# Mutating a minibinder against a Bacillales N-acetyltransferase domain-containing protein

The target was an N-acetyltransferase domain-containing protein from Bacillales: MKDIDSKMIDQSIQHLLSYAMSSNAVIQEYDKYIYLSNRKLYAFLSENMTIGCIGIEIFETSNCIIKHLAVLPTQREMNVATKMIDFITEKHSLTQISAETDGEAVGFYEKYGFEITSLGEKYPGVERFLCIYKTISNS

The starting minibinder was: SMSPLERAAEAVIKLIRSRPYPEEELSALLSLARFRDQQIAKGPEETDFEEAISRVRRVRREFPDVDSAAAQAILELVEEGQAEAPSQ

Folding the sequences together gives this model.
Amino acid sequence: MKDIDSKMIDQSIQHLLSYAMSSNAVIQEYDKYIYLSNRKLYAFLSENMTIGCIGIEIFETSNCIIKHLAVLPTQREMNVATKMIDFITEKHSLTQISAETDGEAVGFYEKYGFEITSLGEKYPGVERFLCIYKTISNS
Amino acid sequence: SMSPLERAAEAVIKLIRSRPYPEEELSALLSLARFRDQQIAKGPEETDFEEAISRVRRVRREFPDVDSAAAQAILELVEEGQAEAPSQ
Repeated sequence: MKDIDSKMIDQSIQHLLSYAMSSNAVIQEYDKYIYLSNRKLYAFLSENMTIGCIGIEIFETSNCIIKHLAVLPTQREMNVATKMIDFITEKHSLTQISAETDGEAVGFYEKYGFEITSLGEKYPGVERFLCIYKTISNS
Repeated sequence: SMSPLERAAEAVIKLIRSRPYPEEELSALLSLARFRDQQIAKGPEETDFEEAISRVRRVRREFPDVDSAAAQAILELVEEGQAEAPSQ
């Protein structure tokens, strides 16, 4: 896993982020990771190729929100996304992780162990889900 | 990395990080930061100083809650860079 802090966005990172948001939003969202102090972007590399990325917002020291999570379609195995979540959890000593997602991605979060709560339909036909994972419940 | 333009870019980043902003103000400040980094990459001979000054003044006019002293300091650094630029 590599910390992405370059002011000039790499094309591989721009490509990955386009799977998690509209292409028009990529540069503005990337700039938040570069210029805001509570945002971090990490890349997953395999054989010198960037195949996934995870973007997070950290608050209250040990809490985070997953803002963006993407894996290349040709590398779309659950273990890459799992490894990225495991990495940020350890690196930042996280005690709670949240994400808001759609019906296509919610199954991954559930299999990982997130508790899922429906937020209802934000727009007609578009159901959203809040996913919460508590990493250390009683040590 | 001590040029006036580089110092202006660092001042913009410091301003962005000084407090949370509503999304519209944040978007304008991020756009300003990116523009500054692009101008640094070009160097002072290829920098559009009139546009750089105009962008700072526009943020200042449109978002009066942005720290006016910080915005003025950024403007002065850009003007210092303009005065030091070797070409017309």

Every structure and binding change here was predicted by computation, and none was measured.

## R17M

The first step put methionine in place of R17, which sat on binder helix 1 and hydrogen-bonded to the target's backbone at I34 and Y35. Predicted binding went down sharply, so the starting design remained the running best. No reliable bound structure emerged, but methionine's side chain probably could not replace those hydrogen bonds.

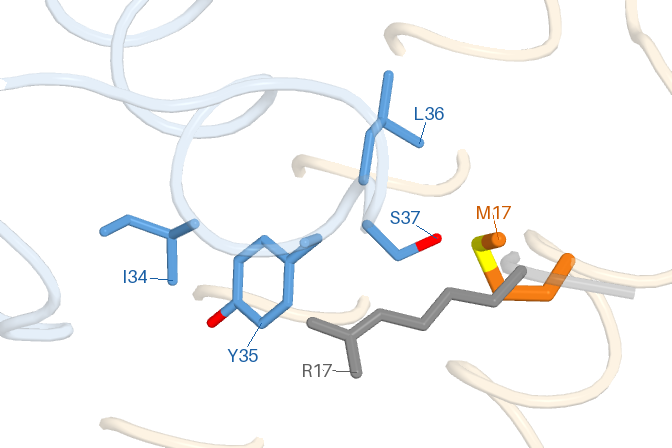
R17M beside target I34, Y35, L36 and S37, with the old side chain gray, the new one orange and target residues blue. Dashes in these pictures mark polar contacts in a single prediction; only those that persist from model to model count as bonds in the text.

## E23Q

Over on binder helix 2, E23 formed a salt bridge with target K32. When E23Q was introduced, modelled binding weakened. The variant's placement was uncertain, though losing the charge opposite that lysine seemed the likely cost.

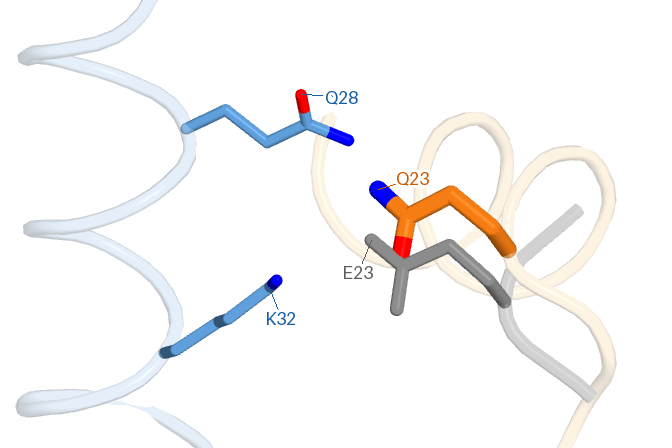
E23Q with target Q28 and K32.

## R34L

Further along that helix, R34 made a salt bridge with target D31, lay against I27 and D31, and hydrogen-bonded to the backbone of K7. The R34L variant was predicted to bind far worse. It had no dependable pose, presumably because leucine offered neither the charge nor the polar reach.

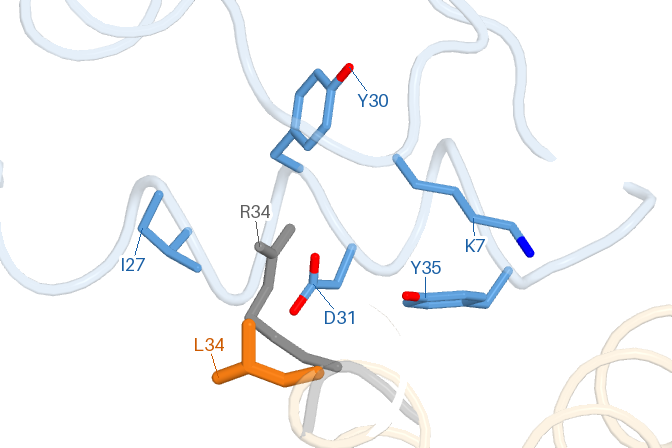
R34L laid onto the earlier design's pose, with target K7, I27, Y30, D31 and Y35.

## R17N

Back on helix 1, R17N shortened the side chain that reached the target's backbone at I34 and Y35. Given this mutation, the binder was expected to bind better, and it became the running best.

N17 hydrogen-bonded to the backbone of target Y35 and S37 and to the S37 side chain, while resting against L36. Elsewhere, binder R34 lost its contact with target I27. A compact amide apparently suited the spot where the target's helix gave way to a loop.

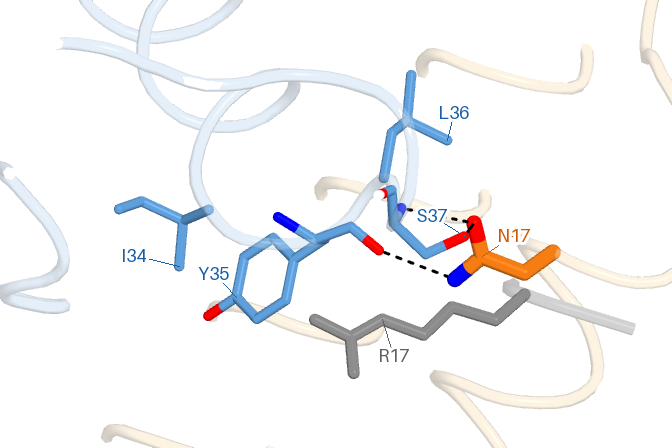
R17N with target I34, Y35, L36 and S37.

## A33F

With R17N carried forward, the next step enlarged A33, a helix 2 residue that touched target Y35. With A33F, computed affinity fell steeply. No trustworthy complex was found, and the ring may simply have been too big for the space.

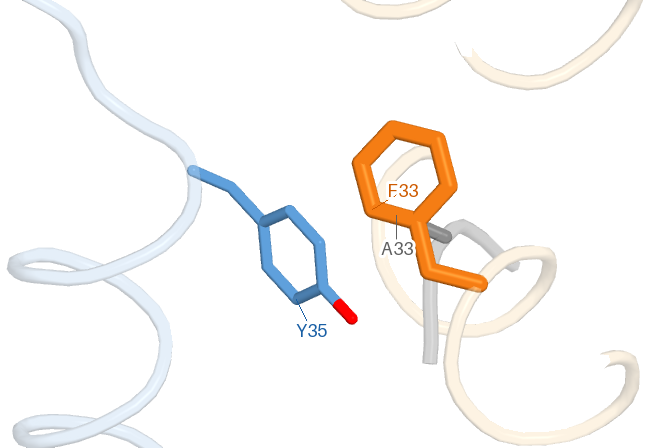
A33F laid onto the earlier design's pose, with target Y35.

## L30R

Binder L30, also on helix 2, nestled against target K32 and Y35. So what about arginine there? L30R came out likely far looser than the running best. Its pose was unresolved, but trading a hydrophobic contact for a positive charge beside a lysine was a plausible cause.

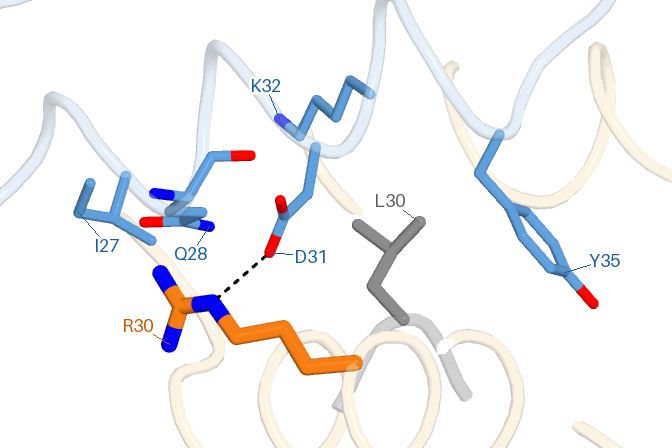
L30R with target I27, Q28, D31, K32 and Y35.

## R34H

Then histidine replaced binder R34, which still held target D31 and the K7 backbone. Predicted binding went down. H34 only grazed target D31 and Y35, which suggested, as leucine had, that arginine's length and charge mattered here.

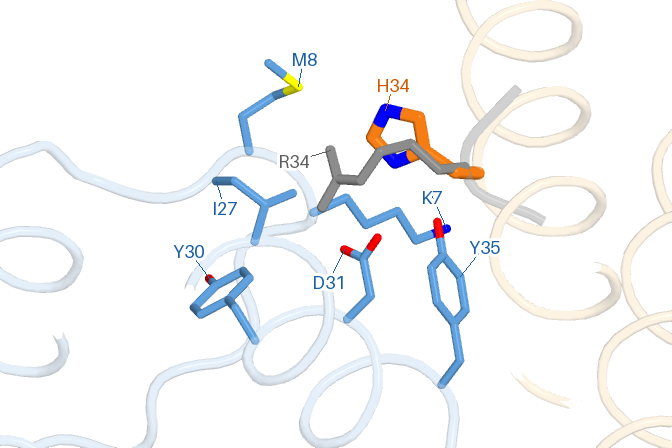
R34H with target K7, M8, I27, Y30, D31 and Y35.

## L26I

L26I just moved a branch in the helix 2 side chain that leaned on target L36. Once it was introduced, modelled binding weakened greatly. I26 scarcely reached that leucine, so this contact seemed to depend on shape as well as hydrophobicity.

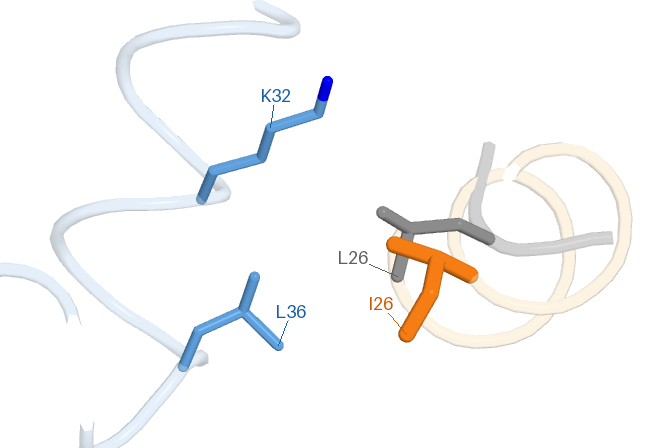
L26I with target K32 and L36.

## S68P

Out on binder helix 4, S68 had no lasting contact with the target. The S68P variant was predicted to bind better, and the mutation joined R17N in the running best.

Proline made no lasting contact either, although binder N17 now also packed against target S37. It may have stiffened the binder's backbone, but the contacts did not settle the reason.

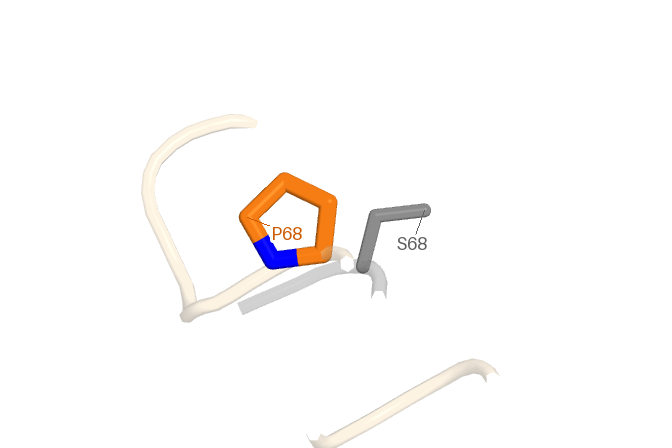
S68P, with no target residue near enough to draw.

## N17S

By now binder N17 was hydrogen-bonded to target Y35 and S37 and tucked against L36 and S37. Given N17S, the binder was expected to bind far worse. Serine kept no stable hold on the target. It was polar, yes, but probably too short to bridge the gap.

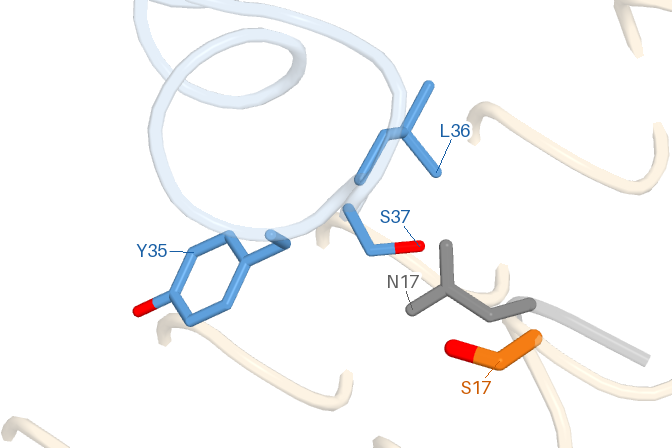
N17S with target Y35, L36 and S37.

## A33V

Next, valine replaced binder A33, opposite target Y35. With A33V, computed affinity dropped a long way. V33 still touched the tyrosine, and binder L26 gained contact with target K32. But binder N17 and D37 lost their packing against target S37 and Y35, respectively. Even modest extra bulk appeared to disturb the fit.

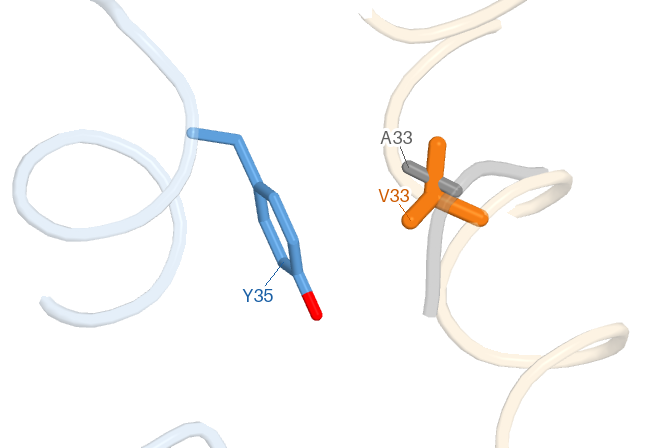
A33V with target Y35.

## A33W

The same binder alanine, against the same target tyrosine, then became tryptophan. A33W was predicted to be much looser than the running best.

W33 lay against target Y35, but other contacts shifted. Binder E23 gained a salt bridge to target R39 while nearing the like-charged target E57, and binder S27 hydrogen-bonded to target K32. Meanwhile, binder N17 stopped packing against target S37, binder R34 lost its bond to the target's K7 backbone, and binder D37 stopped packing against that lysine. All the larger residues tried here pointed toward crowding.

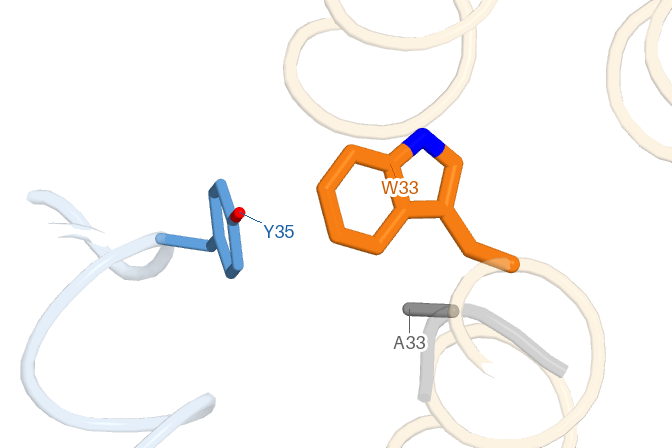
A33W with target Y35, the old binder laid onto the new pose.

## E23W

Tryptophan next replaced binder E23, which paired with target K32 but also sat near the negative target E29. Predicted binding went down heavily, and no clear pose emerged. As with glutamine, losing the salt bridge probably outweighed any relief from repulsion, and bulk may have added to the cost.

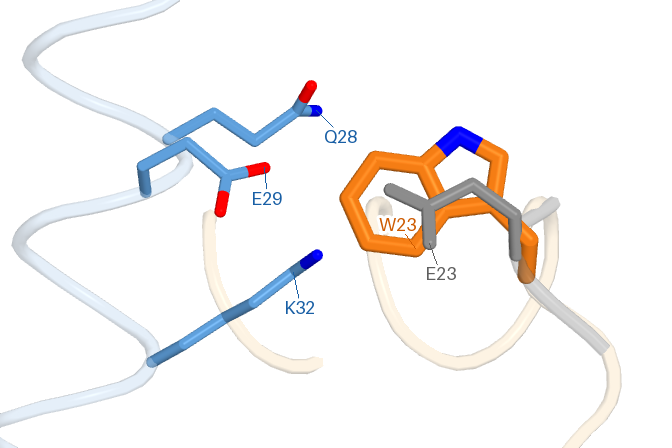
E23W with target Q28, E29 and K32.

## N17Y

N17Y put an aromatic ring where the binder's amide met target Y35, L36 and S37. On its introduction, modelled binding weakened severely. The binder could not be placed with confidence, and tyrosine was presumably the wrong size and shape to reproduce asparagine's hydrogen bonds.

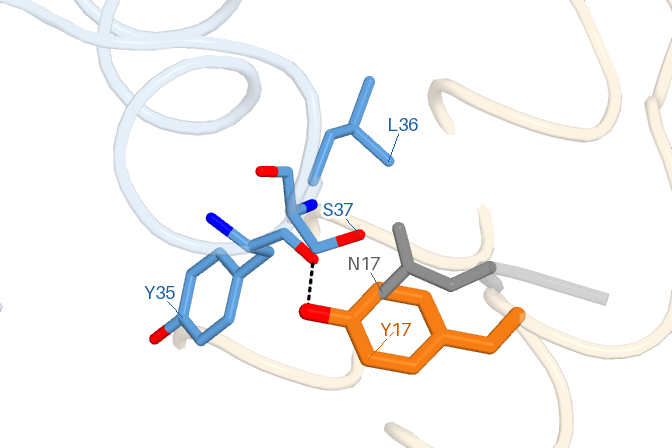
N17Y with target Y35, L36 and S37.

## R36I

Binder R36 sat on helix 2 without consistently touching the target. The R36I variant was predicted to bind better, so the running best now carried R17N/R36I/S68P. Isoleucine made no consistent contact either, which left the gain unexplained by the interface.

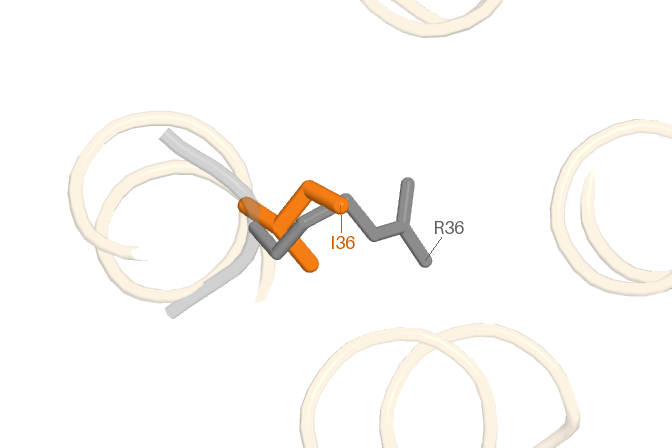
R36I, with no target residue close enough to show.

## I13R

On binder helix 1, I13 rested against target Y35. Given I13R, the binder was expected to bind about the same, and the running best kept isoleucine. R13 preserved the tyrosine contact and hydrogen-bonded to the backbone of target I34, but it also brought positive charge near target K7. Those effects may have cancelled.

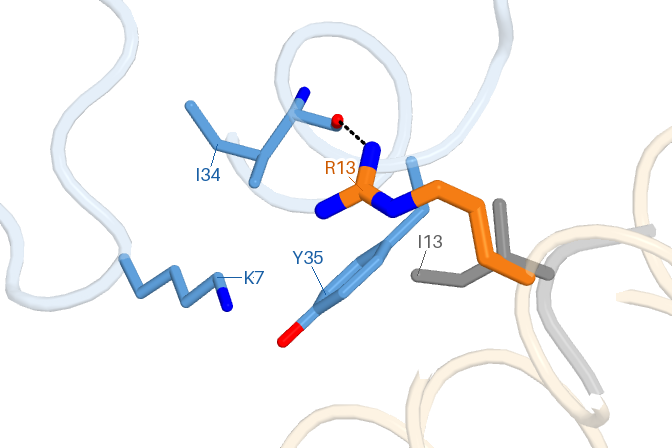
I13R with target K7, I34 and Y35.

## D37K

D37, on binder helix 2, touched target K7 and Y35, with a salt bridge to the first and a hydrogen bond to the second. With D37K, computed affinity decreased sharply. K37 kept only the packing against the tyrosine, and binder R34 lost its bond to the target's K7 backbone. Reversing the charge likely turned attraction into repulsion.

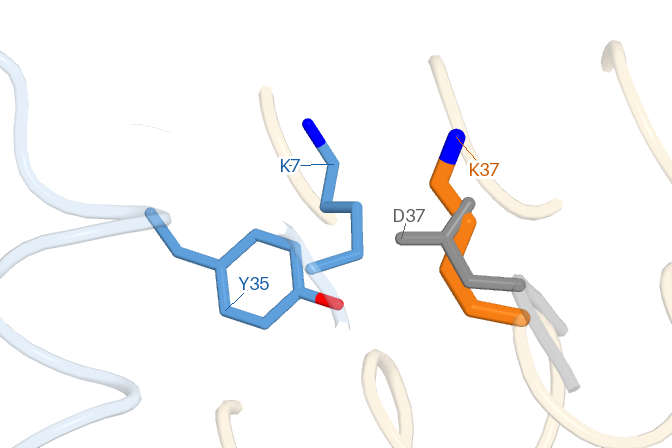
D37K with target K7 and Y35.

## N17R

N17R restored the starting arginine where the binder's asparagine engaged target Y35, L36 and S37. The variant was predicted to be far looser than the running best.

R17 bonded to the backbone of target Y35 and touched S37, but the S37 hydrogen bonds and L36 contact were gone. Binder R34 regained target I27 while releasing the K7 backbone. Again, asparagine seemed the closer match for this loop.

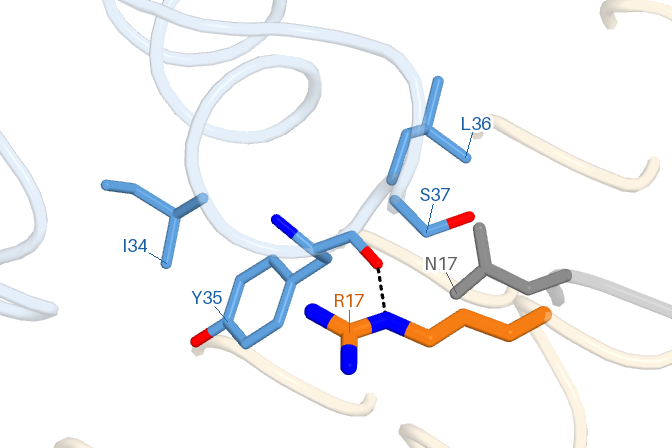
N17R with target I34, Y35, L36 and S37.

## R17N/R36I/S68P and what the target wanted

The overall best was R17N/R36I/S68P, predicted to bind far better than the start, with a confidently modelled interface: SMSPLERAAEAVIKLINSRPYPEEELSALLSLARFIDQQIAKGPEETDFEEAISRVRRVRREFPDVDPAAAQAILELVEEGQAEAPSQ

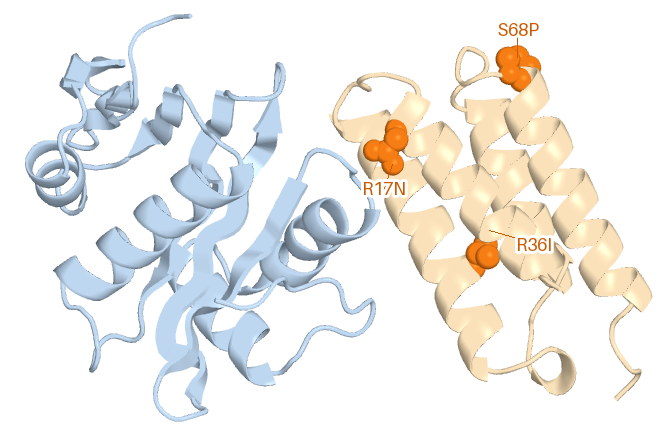
The whole final complex, with the target pale blue, the binder pale orange and the R17N/R36I/S68P side chains as orange spheres.

So what did the predictions favor? At the center, they favored a close fit around target Y35, supplied by binder I13, L30 and A33, with binder L26 against target L36. That meant leucine at 26 and 30 and a small alanine at 33, while position 13 accepted isoleucine or arginine.

Around that patch, they favored matched polar partners. Asparagine at binder position 17 suited the target's Y35 to S37 stretch better than anything else tried. Binder E23, R34 and D37 supplied opposite charges to target K32, D31 and K7, respectively. Binder I36 and P68 were favored too, for reasons the contacts left open.

And the things to avoid, by these predictions, were removing or reversing those charges, enlarging position 33, putting arginine at 30, shifting the branch at 26, and giving up the compact amide at 17.